# Fitting a minibinder to a Streptomyces cupin

An arginine projects from a β-strand of the target, a cupin from Streptomyces, placing a positive charge beside a patch of small and nonpolar side chains. A helical minibinder of 68 residues is modelled against this surface. All structures and binding effects here are predicted by computation, and none was measured.

Target sequence: MTTPAHSPADESADVVSLDVLAQRLLSEAQASTAGRAGRTVAALPGLRATLIALHAGQELAEHQAPGAALLGCLTGWVRLATAEQEWALHQRTLIPIPPEPHRLIADTPAVVMLIVRLT

Starting binder: RRKINKDNMNYKKGKALAREYGLDPDISVSTLYEFGEDFAKRDYGAESVEDLSDEQLRELAQMVFYMQ

The two are predicted to dock like this:
């Protein structure tokens, strides 16, 4: 049986249904002992977009960005933190990832999209 | 928890990439093996991160290190 009433992007290889995939990844993160799940959603030369689902309270450890990156929030609430600052991201928000060391904290079950320029 | 072959070339290269990015090499390479295996299979058709080419490993590391 096919998916339900709308075309959740599985009819076209170029169009990704972020809502459908985000729901699937949230379920995977809840079942995961690590409390997170990820999936590449677009792959271009030198550019990758990845969805990451986190259950509530999950934190991605501090690191520096290897290149230019964007972080978008699709579901829930997260915080991006450096030593000096903290930004709250709610649904439908986007932030350029700062160049200094940073970490990500999921205040709720959350799905974010990470867009990275590969070097 | 998966057994990591510390003599594998990609294990060593993963640690070197982590150092290049200013990350703890032991934590980062563990994340690569723990979290990156699924990406290696789905995105590159590999059996393991240990089977990736140098370019594939570098691409994967750049993505996975955000998820540790």
């Amino acid at each position: 049986m096919t998916t339900p009433a709308h075309s959740p992007a599985d009819e076209s290889a170029d169009v990704v249904s972020l809502d459908v995939l985000a729901q699937r990844l949230l379920s995977e993160a809840q079942a995961s002992t690590a409390g997170r799940a990820g999936r590449t959603v677009a792959a271009l030369p030198g550019l990758r977009a990845t969805l990451i689902a986190l259950h509530a309270g999950q934190e991605l450890a501090e690191h520096q960005a290897p290149g230019a990156a964007l972080l978008g929030c699709l579901t829930g609430w997260v915080r991006l933190a450096t030593a000096e600052q903290e930004w709250a991201l709610h649904q439908r928000t986007l932030i350029p990832i700062p160049p200094e060391p940073h970490r990500l904290i999921a205040d709720t079950p959350a799905v974010v999209m990470l867009i990275v320029r590969l070097t | 928890r998966r057994k990591i072959n510390k003599d594998n070339m990609n294990y060593k290269k993963g640690k070197a990439l982590a150092r290049e990015y200013g990350l703890d090499p032991d934590i980062s390479v563990s994340t690569l093996y723990e979290f990156g295996e699924d990406f290696a299979k789905r995105d590159y058709g590999a059996e393991s991160v240990e089977d990736l080419s140098d370019e594939q490993l570098r691409e994967l590391a750049q993505m996975v290190f955000y998820m540790q």

The arginine is the target's Arg48. The binder lays its second and third helices across the neighboring strands and loops. Each trial mutates the parent sequence, meaning the best binder up to that point, and is compared with it.

## The target's tail and strand surface

Trial 1. Binder Gln62, in helix 3, lies against the target's Pro66, Leu118 and Thr119, hydrogen bonding to both the backbone and side chain of Thr119. What does Q62E do?

Result: The predicted effect is negative, and the variant cannot be placed with confidence. Glutamate keeps the shape of glutamine but cannot donate a hydrogen bond, which may matter beside Thr119.

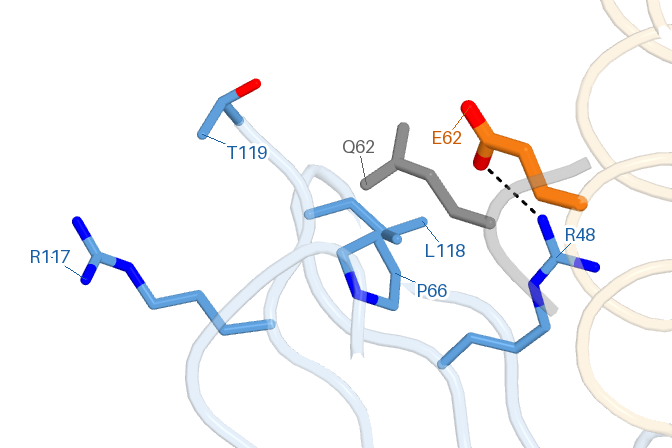
Q62E near the target's Pro66, Leu118 and Thr119, with the old side chain gray, the new one orange and target residues blue. Only one of the repeated predictions is pictured each time, with dashes for its possible hydrogen bonds; only those that persist from model to model count as bonds in the text.

Trial 2. Binder Arg42 rests against the target's like-charged Arg39, while binder Glu59 forms a salt bridge with target Arg48 and touches Leu118. How does R42K/E59N fare?

Result: It ranks far worse and has no reliable binding geometry. Losing the salt bridge is a plausible cause, but this trial cannot separate the two mutations.

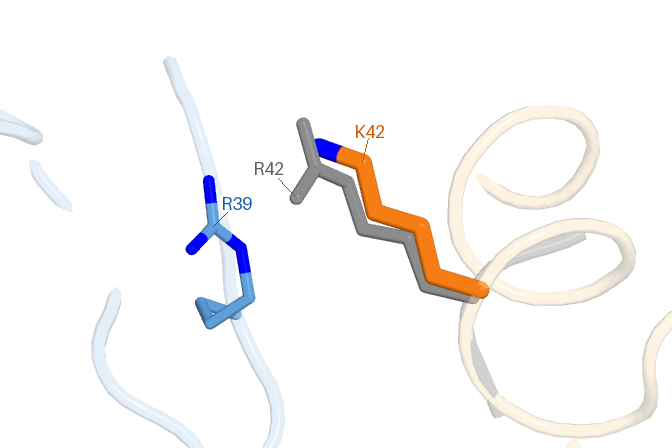
R42K beside the target's Arg39, with the variant superimposed on the parent's pose.

Trial 3. Binder Phe39, in helix 2, covers the target's Gly38, Arg39 and Thr50. What is the effect of adding a hydroxyl with F39Y?

Result: The calculation disfavors it and leaves the pose uncertain. Glycine's lack of a side chain lets a flat ring lie close to a strand, and the hydroxyl may find neither room nor a partner there.

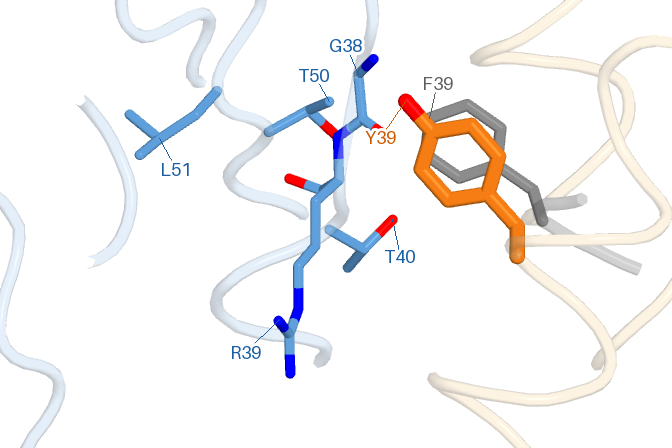
F39Y with the target's Gly38, Arg39, Thr40 and Thr50.

## Binder loop and helices around Arg48

Trial 4. Binder Glu50 sits in the loop before helix 3 and makes no lasting contact with the target. What follows from E50D?

Result: The variant ranks better and becomes the parent sequence. Asp50 also stays clear of the target. Elsewhere, binder Met63 reaches target Leu118, and binder Tyr66 touches target Gln64 and hydrogen bonds to His102, while binder Tyr21 and Leu23 lose contacts. Any benefit is presumably indirect, perhaps through the loop's positioning of helix 3.

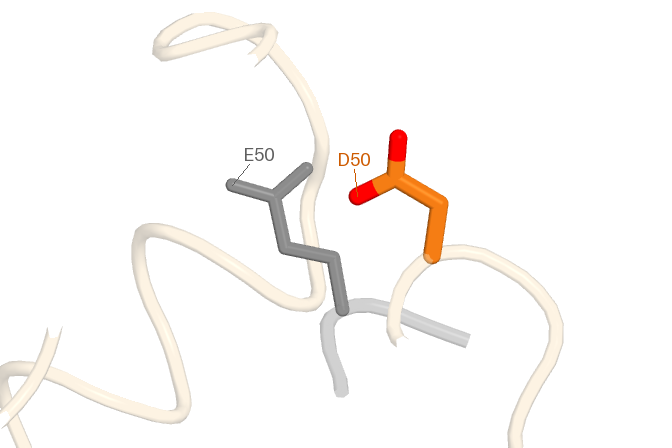
E50D, with no target residue near enough to be shown.

Trial 5. Binder Glu59 pairs with the target's Arg48. How does E59Q, which keeps the length and removes the charge, compare?

Result: It is predicted to weaken binding. Gln59 touches target Leu118 and its backbone hydrogen bonds to Arg48, but the salt bridge is gone, as is binder Gln62's bond to the backbone of target Thr119. Neutral contacts apparently do not replace the charge pair.

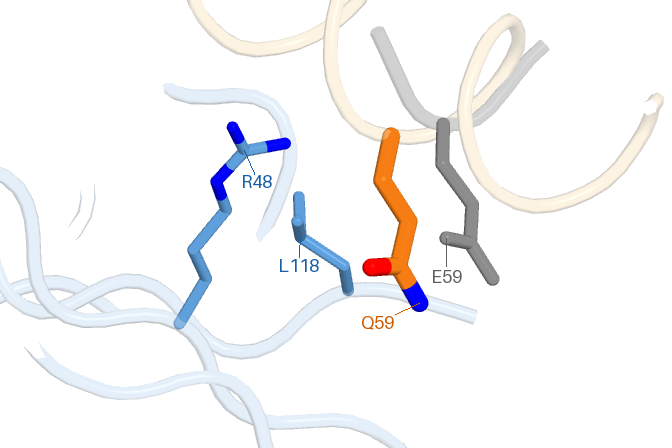
E59Q beside the target's Arg48 and Leu118.

Trial 6. Binder Ile27, in helix 2, has no consistent partner on the target. What happens with I27R?

Result: The predicted effect is negative. Arg27 finds no partner either. Binder Tyr21 regains target Pro66 and binder Tyr44 hydrogen bonds to target Arg48, but binder Tyr66 loses target Gln64 and His102. These distant shifts offer no clear explanation.

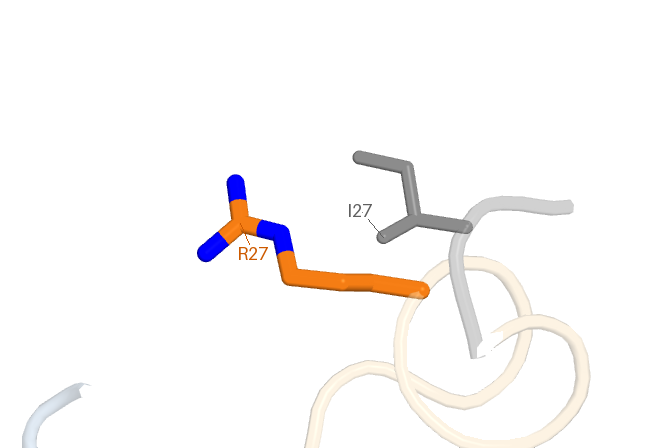
I27R, with no target residue within drawing range.

Trial 7. Binder Met63 lies against the target's Arg48, Val116 and Leu118, and binder Ile27 remains out of contact. How does I27R/M63Q fare?

Result: The pair is favored by the calculation, and both mutations enter the parent sequence. Gln63 hydrogen bonds to the target's Thr40, Arg48 and Thr50, while binder Arg27 only grazes target Ala61. Since I27R alone ranks worse, M63Q probably supplies the gain. An amide can both donate and accept hydrogen bonds, which suits these polar neighbors.

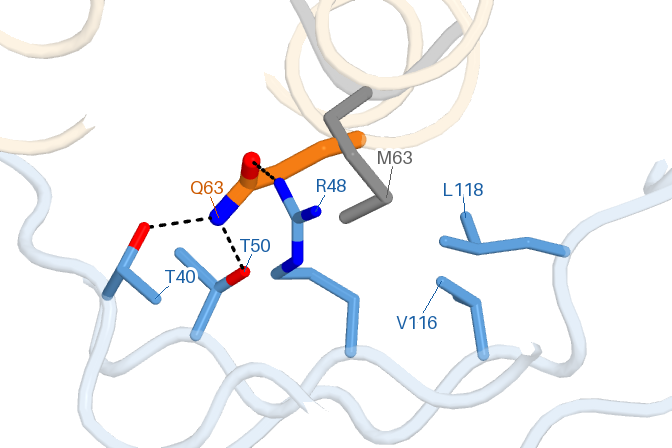
M63Q among the target's Thr40, Arg48, Thr50, Val116 and Leu118.

## The Pro66 loop and the Gly38 strand

Trial 8. Binder Tyr21, in helix 1, leans on the target's Pro66. What does Y21L do?

Result: This mutation is predicted to strengthen binding and is carried forward. Leu21 keeps the proline contact, although binder Tyr44 and Gln63 lose their hydrogen bonds to target Arg48. A smaller nonpolar group may be enough to cover the proline, but the contacts do not account for the gain.

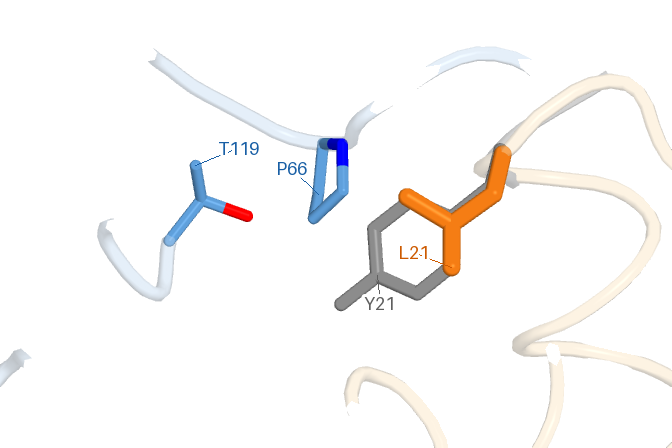
Y21L near the target's Pro66 and Thr119.

Trial 9. Binder Phe39 still spans the target's Gly38, Arg39 and Thr50. What comes of enlarging the ring with F39W?

Result: The variant ranks far worse, and no dependable pose emerges. Taken with F39Y, this suggests little space beyond a phenyl ring.

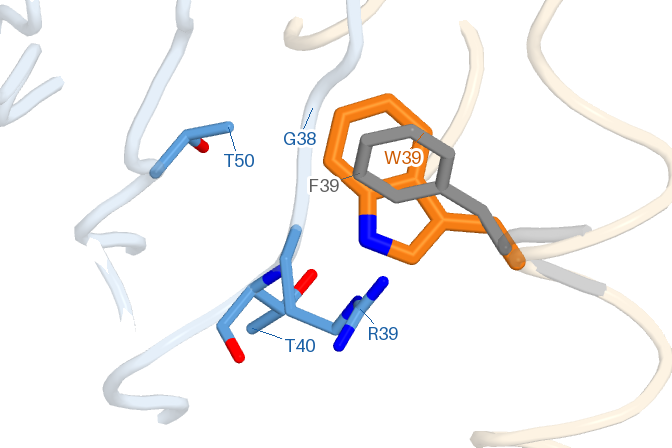
F39W overlaid on the parent's pose, with the target's Gly38, Arg39, Thr40 and Thr50.

Trial 10. Binder Phe65, in helix 3, only brushes the target's His63. How does F65L compare?

Result: It is disfavored by the calculation. The backbone of Leu65 hydrogen bonds to target His63, and binder Tyr44 and Gln63 recover their bonds to target Arg48. The loss is not evident from these contacts, though leucine shows no close packing against the loop.

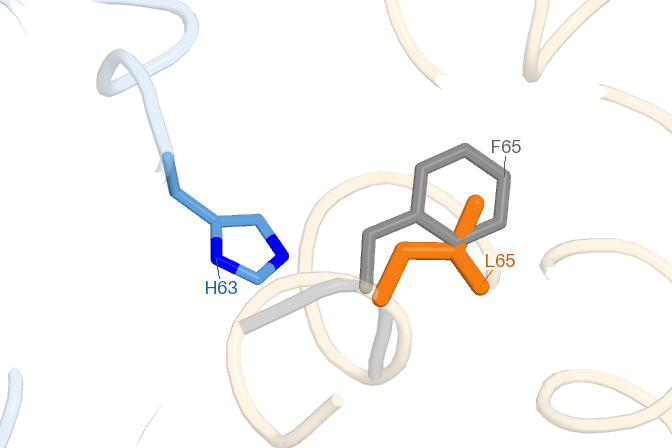
F65L next to the target's His63.

Trial 11. Binder Phe65 again starts in marginal contact with the target's His63. What is the effect of F65V?

Result: The predicted effect is positive, and Val65 joins the parent sequence. It nestles against target His63 and Pro66, and binder Arg58 now leans on target Thr119, although binder Leu23 and Tyr66 give up some contacts. The bonds from binder Tyr44 and Gln63 to target Arg48 return, but they also do so with leucine. The likelier advantage is that a short, branched side chain fits the loop.

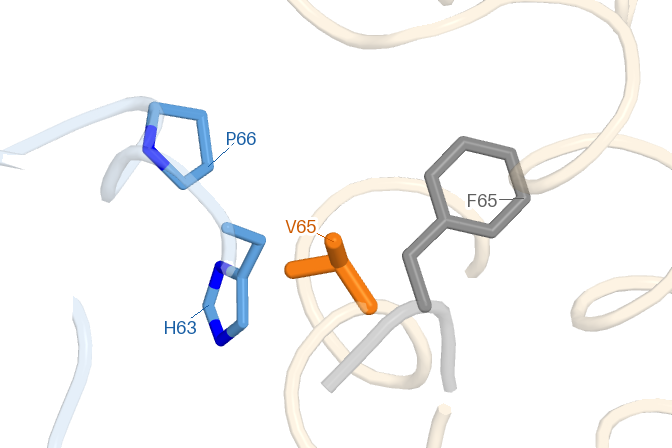
F65V beside the target's His63 and Pro66.

## Helices 2 and 3 across the strands

Trial 12. Binder Gln63 hydrogen bonds to the target's Thr40, Arg48 and Thr50. What happens when Q63M restores the original residue?

Result: The reversal is predicted to weaken binding greatly. Met63 still touches Arg48 but makes none of those hydrogen bonds. With binder Arg27 unchanged, this supports glutamine as the source of the gain in trial 7.

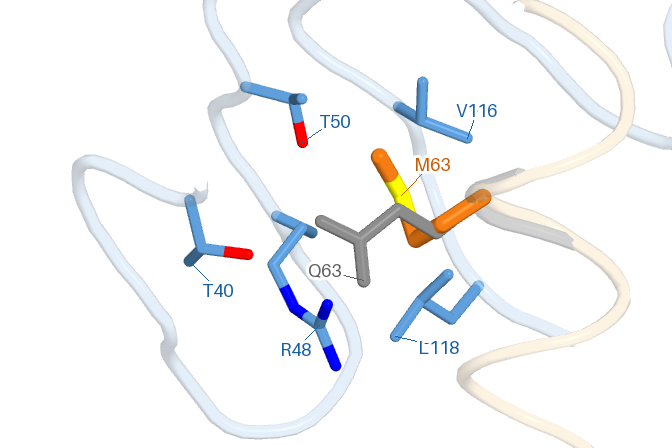
Q63M with the target's Thr40, Arg48, Thr50, Val116 and Leu118.

Trial 13. Binder Arg58 touches the target's Thr119 and hydrogen bonds to its backbone. Binder Met67 lies over target Ala37, Gly38 and Ile52, with its own backbone bonded to Arg36. How does R58M/M67Y fare?

Result: The pair ranks far worse, with no trustworthy placement. Methionine cannot reproduce the arginine's hydrogen bond, and a rigid tyrosine may crowd the strands. Either or both could be responsible.

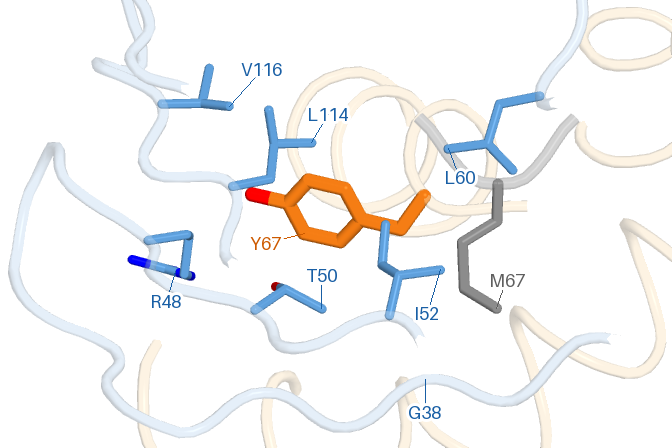
M67Y near the target's Gly38, Thr50, Ile52, Leu60 and Leu114.

Trial 14. Binder Glu59 bridges to the target's Arg48 and touches Leu118. What does E59D, which keeps the charge and shortens the chain, do?

Result: The predicted effect is strongly negative, and the binding mode is unresolved. Aspartate may fall short of Arg48. Together with E59Q, this suggests that both charge and reach matter.

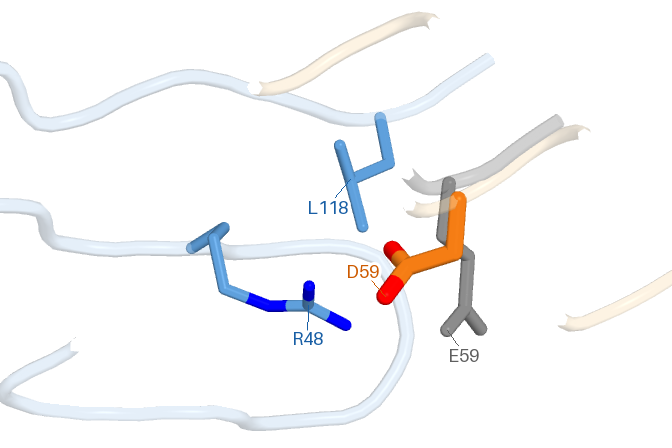
E59D superimposed on the parent's pose, beside the target's Arg48 and Leu118.

Trial 15. Binder Phe35 rests on the target's Ala34 and Arg36, and binder Gln63 bonds to target Thr40, Arg48 and Thr50. How does F35W/Q63D compare?

Result: The calculation strongly disfavors the pair and settles on no reliable pose. Aspartate could attract Arg48, but it is shorter than glutamine and cannot donate hydrogen bonds. The bulkier tryptophan may also contribute, so neither mutation can be singled out.

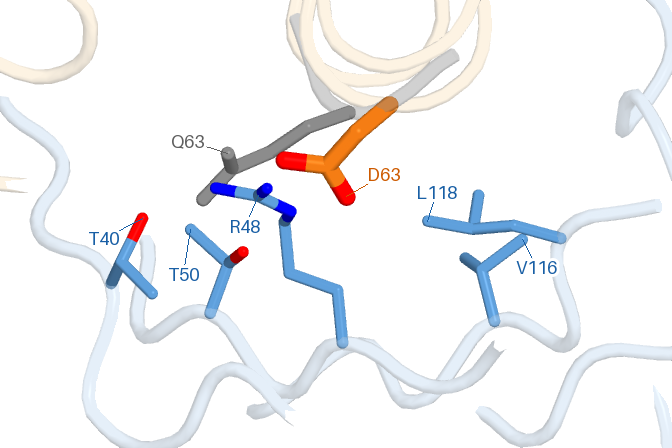
Q63D among the target's Thr40, Arg48, Thr50, Val116 and Leu118.

## The His63 loop and neighboring strands

Trial 16. Binder Val65 sits against the target's His63 and Pro66. What follows from V65Q?

Result: It ranks far worse. Gln65 keeps Pro66 but loses His63. Binder Gln62 and Tyr66 both lose target Pro66, and Tyr66 picks up target Ala65. A longer, polar side chain seems to disturb the fit along this loop.

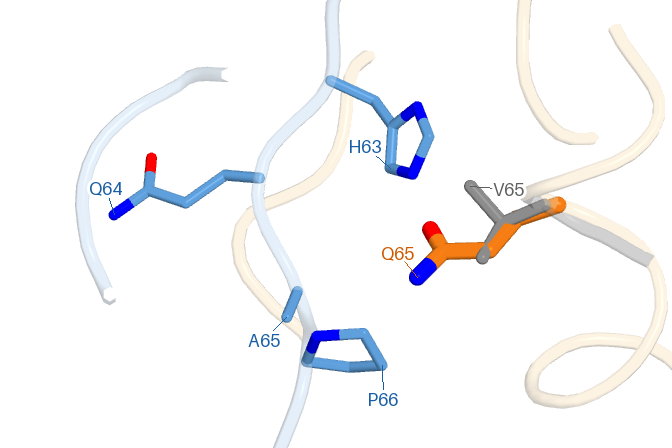
V65Q along the target's His63, Gln64, Ala65 and Pro66.

Trial 17. Binder Phe39 covers the target's Gly38, Arg39 and Thr50. What is the effect of the smaller, aliphatic F39L?

Result: A large loss of binding is predicted. Leu39 only skims target Gly38, Arg39 and Thr40. With tyrosine and tryptophan also disfavored, this patch appears to need the size and flatness of phenylalanine.

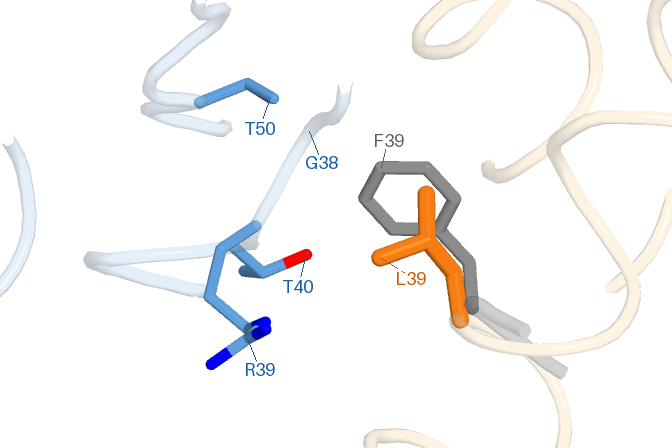
F39L over the target's Gly38, Arg39, Thr40 and Thr50.

Trial 18. Binder Tyr66 contacts the target's His63, Pro66, Leu114 and Val116. How does Y66L fare?

Result: It is strongly disfavored by the calculation. Leu66 touches only target Ala65 and Leu114, and although binder Gln68 gains a contact, binder Leu21, Arg58 and Met67 all lose some. Leucine is probably too small to span the space between loop and strand.

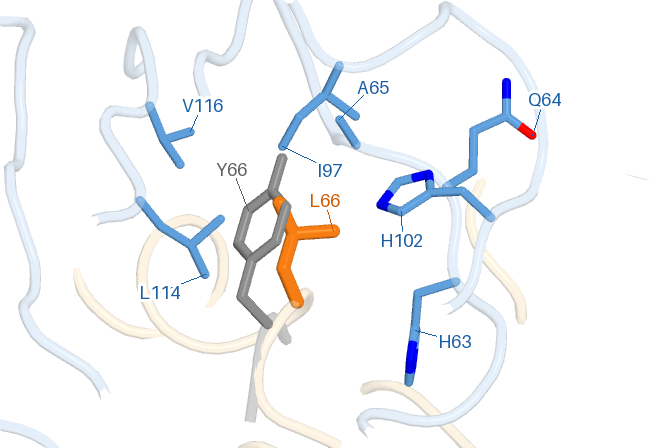
Y66L near the target's His63, Ala65, His102, Leu114 and Val116.

## What this target wants

The best design is the trial 11 variant, carrying Y21L/I27R/E50D/M63Q/F65V. It ranks far better than the starting binder, and its interface is predicted with confidence.

Final binder: RRKINKDNMNYKKGKALARELGLDPDRSVSTLYEFGEDFAKRDYGAESVDDLSDEQLRELAQQVVYMQ

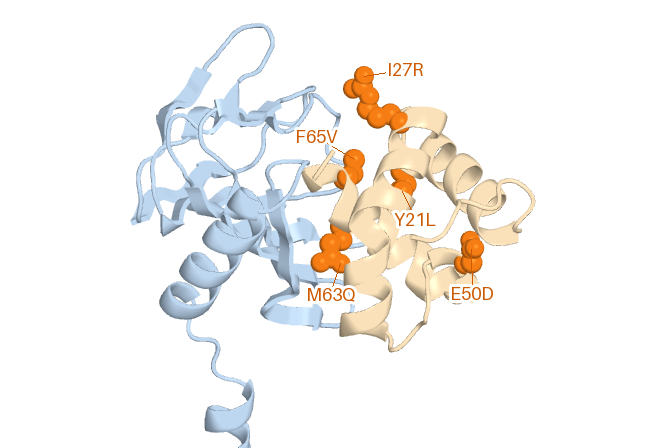
The final complex, with the target pale blue, the binder pale orange and side chains that differ from the start as orange spheres.

The predictions favor polar partners of the right length around the target's Arg48: binder Glu59 for the salt bridge, and binder Gln63 for hydrogen bonds extending to target Thr40 and Thr50. At the target's Thr119, they favor the neutral amide of binder Gln62.

For packing, they favor binder Phe39 over the target's Gly38 strand, binder Tyr66 between the target's His63 loop and Leu114 and Val116, and compact nonpolar residues, binder Leu21 and Val65, against target Pro66. Binder Phe35, Arg42, Arg58 and Met67 also contact the target but are only mutated in pairs, so their individual needs remain open. Binder Asp50 seems to help indirectly, and Arg27 shows no benefit of its own.

In the binder, the calculations advise against neutralizing or shortening Glu59, putting an acid at 62 or methionine at 63, giving position 39 a larger or nonaromatic side chain, placing a longer residue at 65, and shrinking Tyr66 to leucine.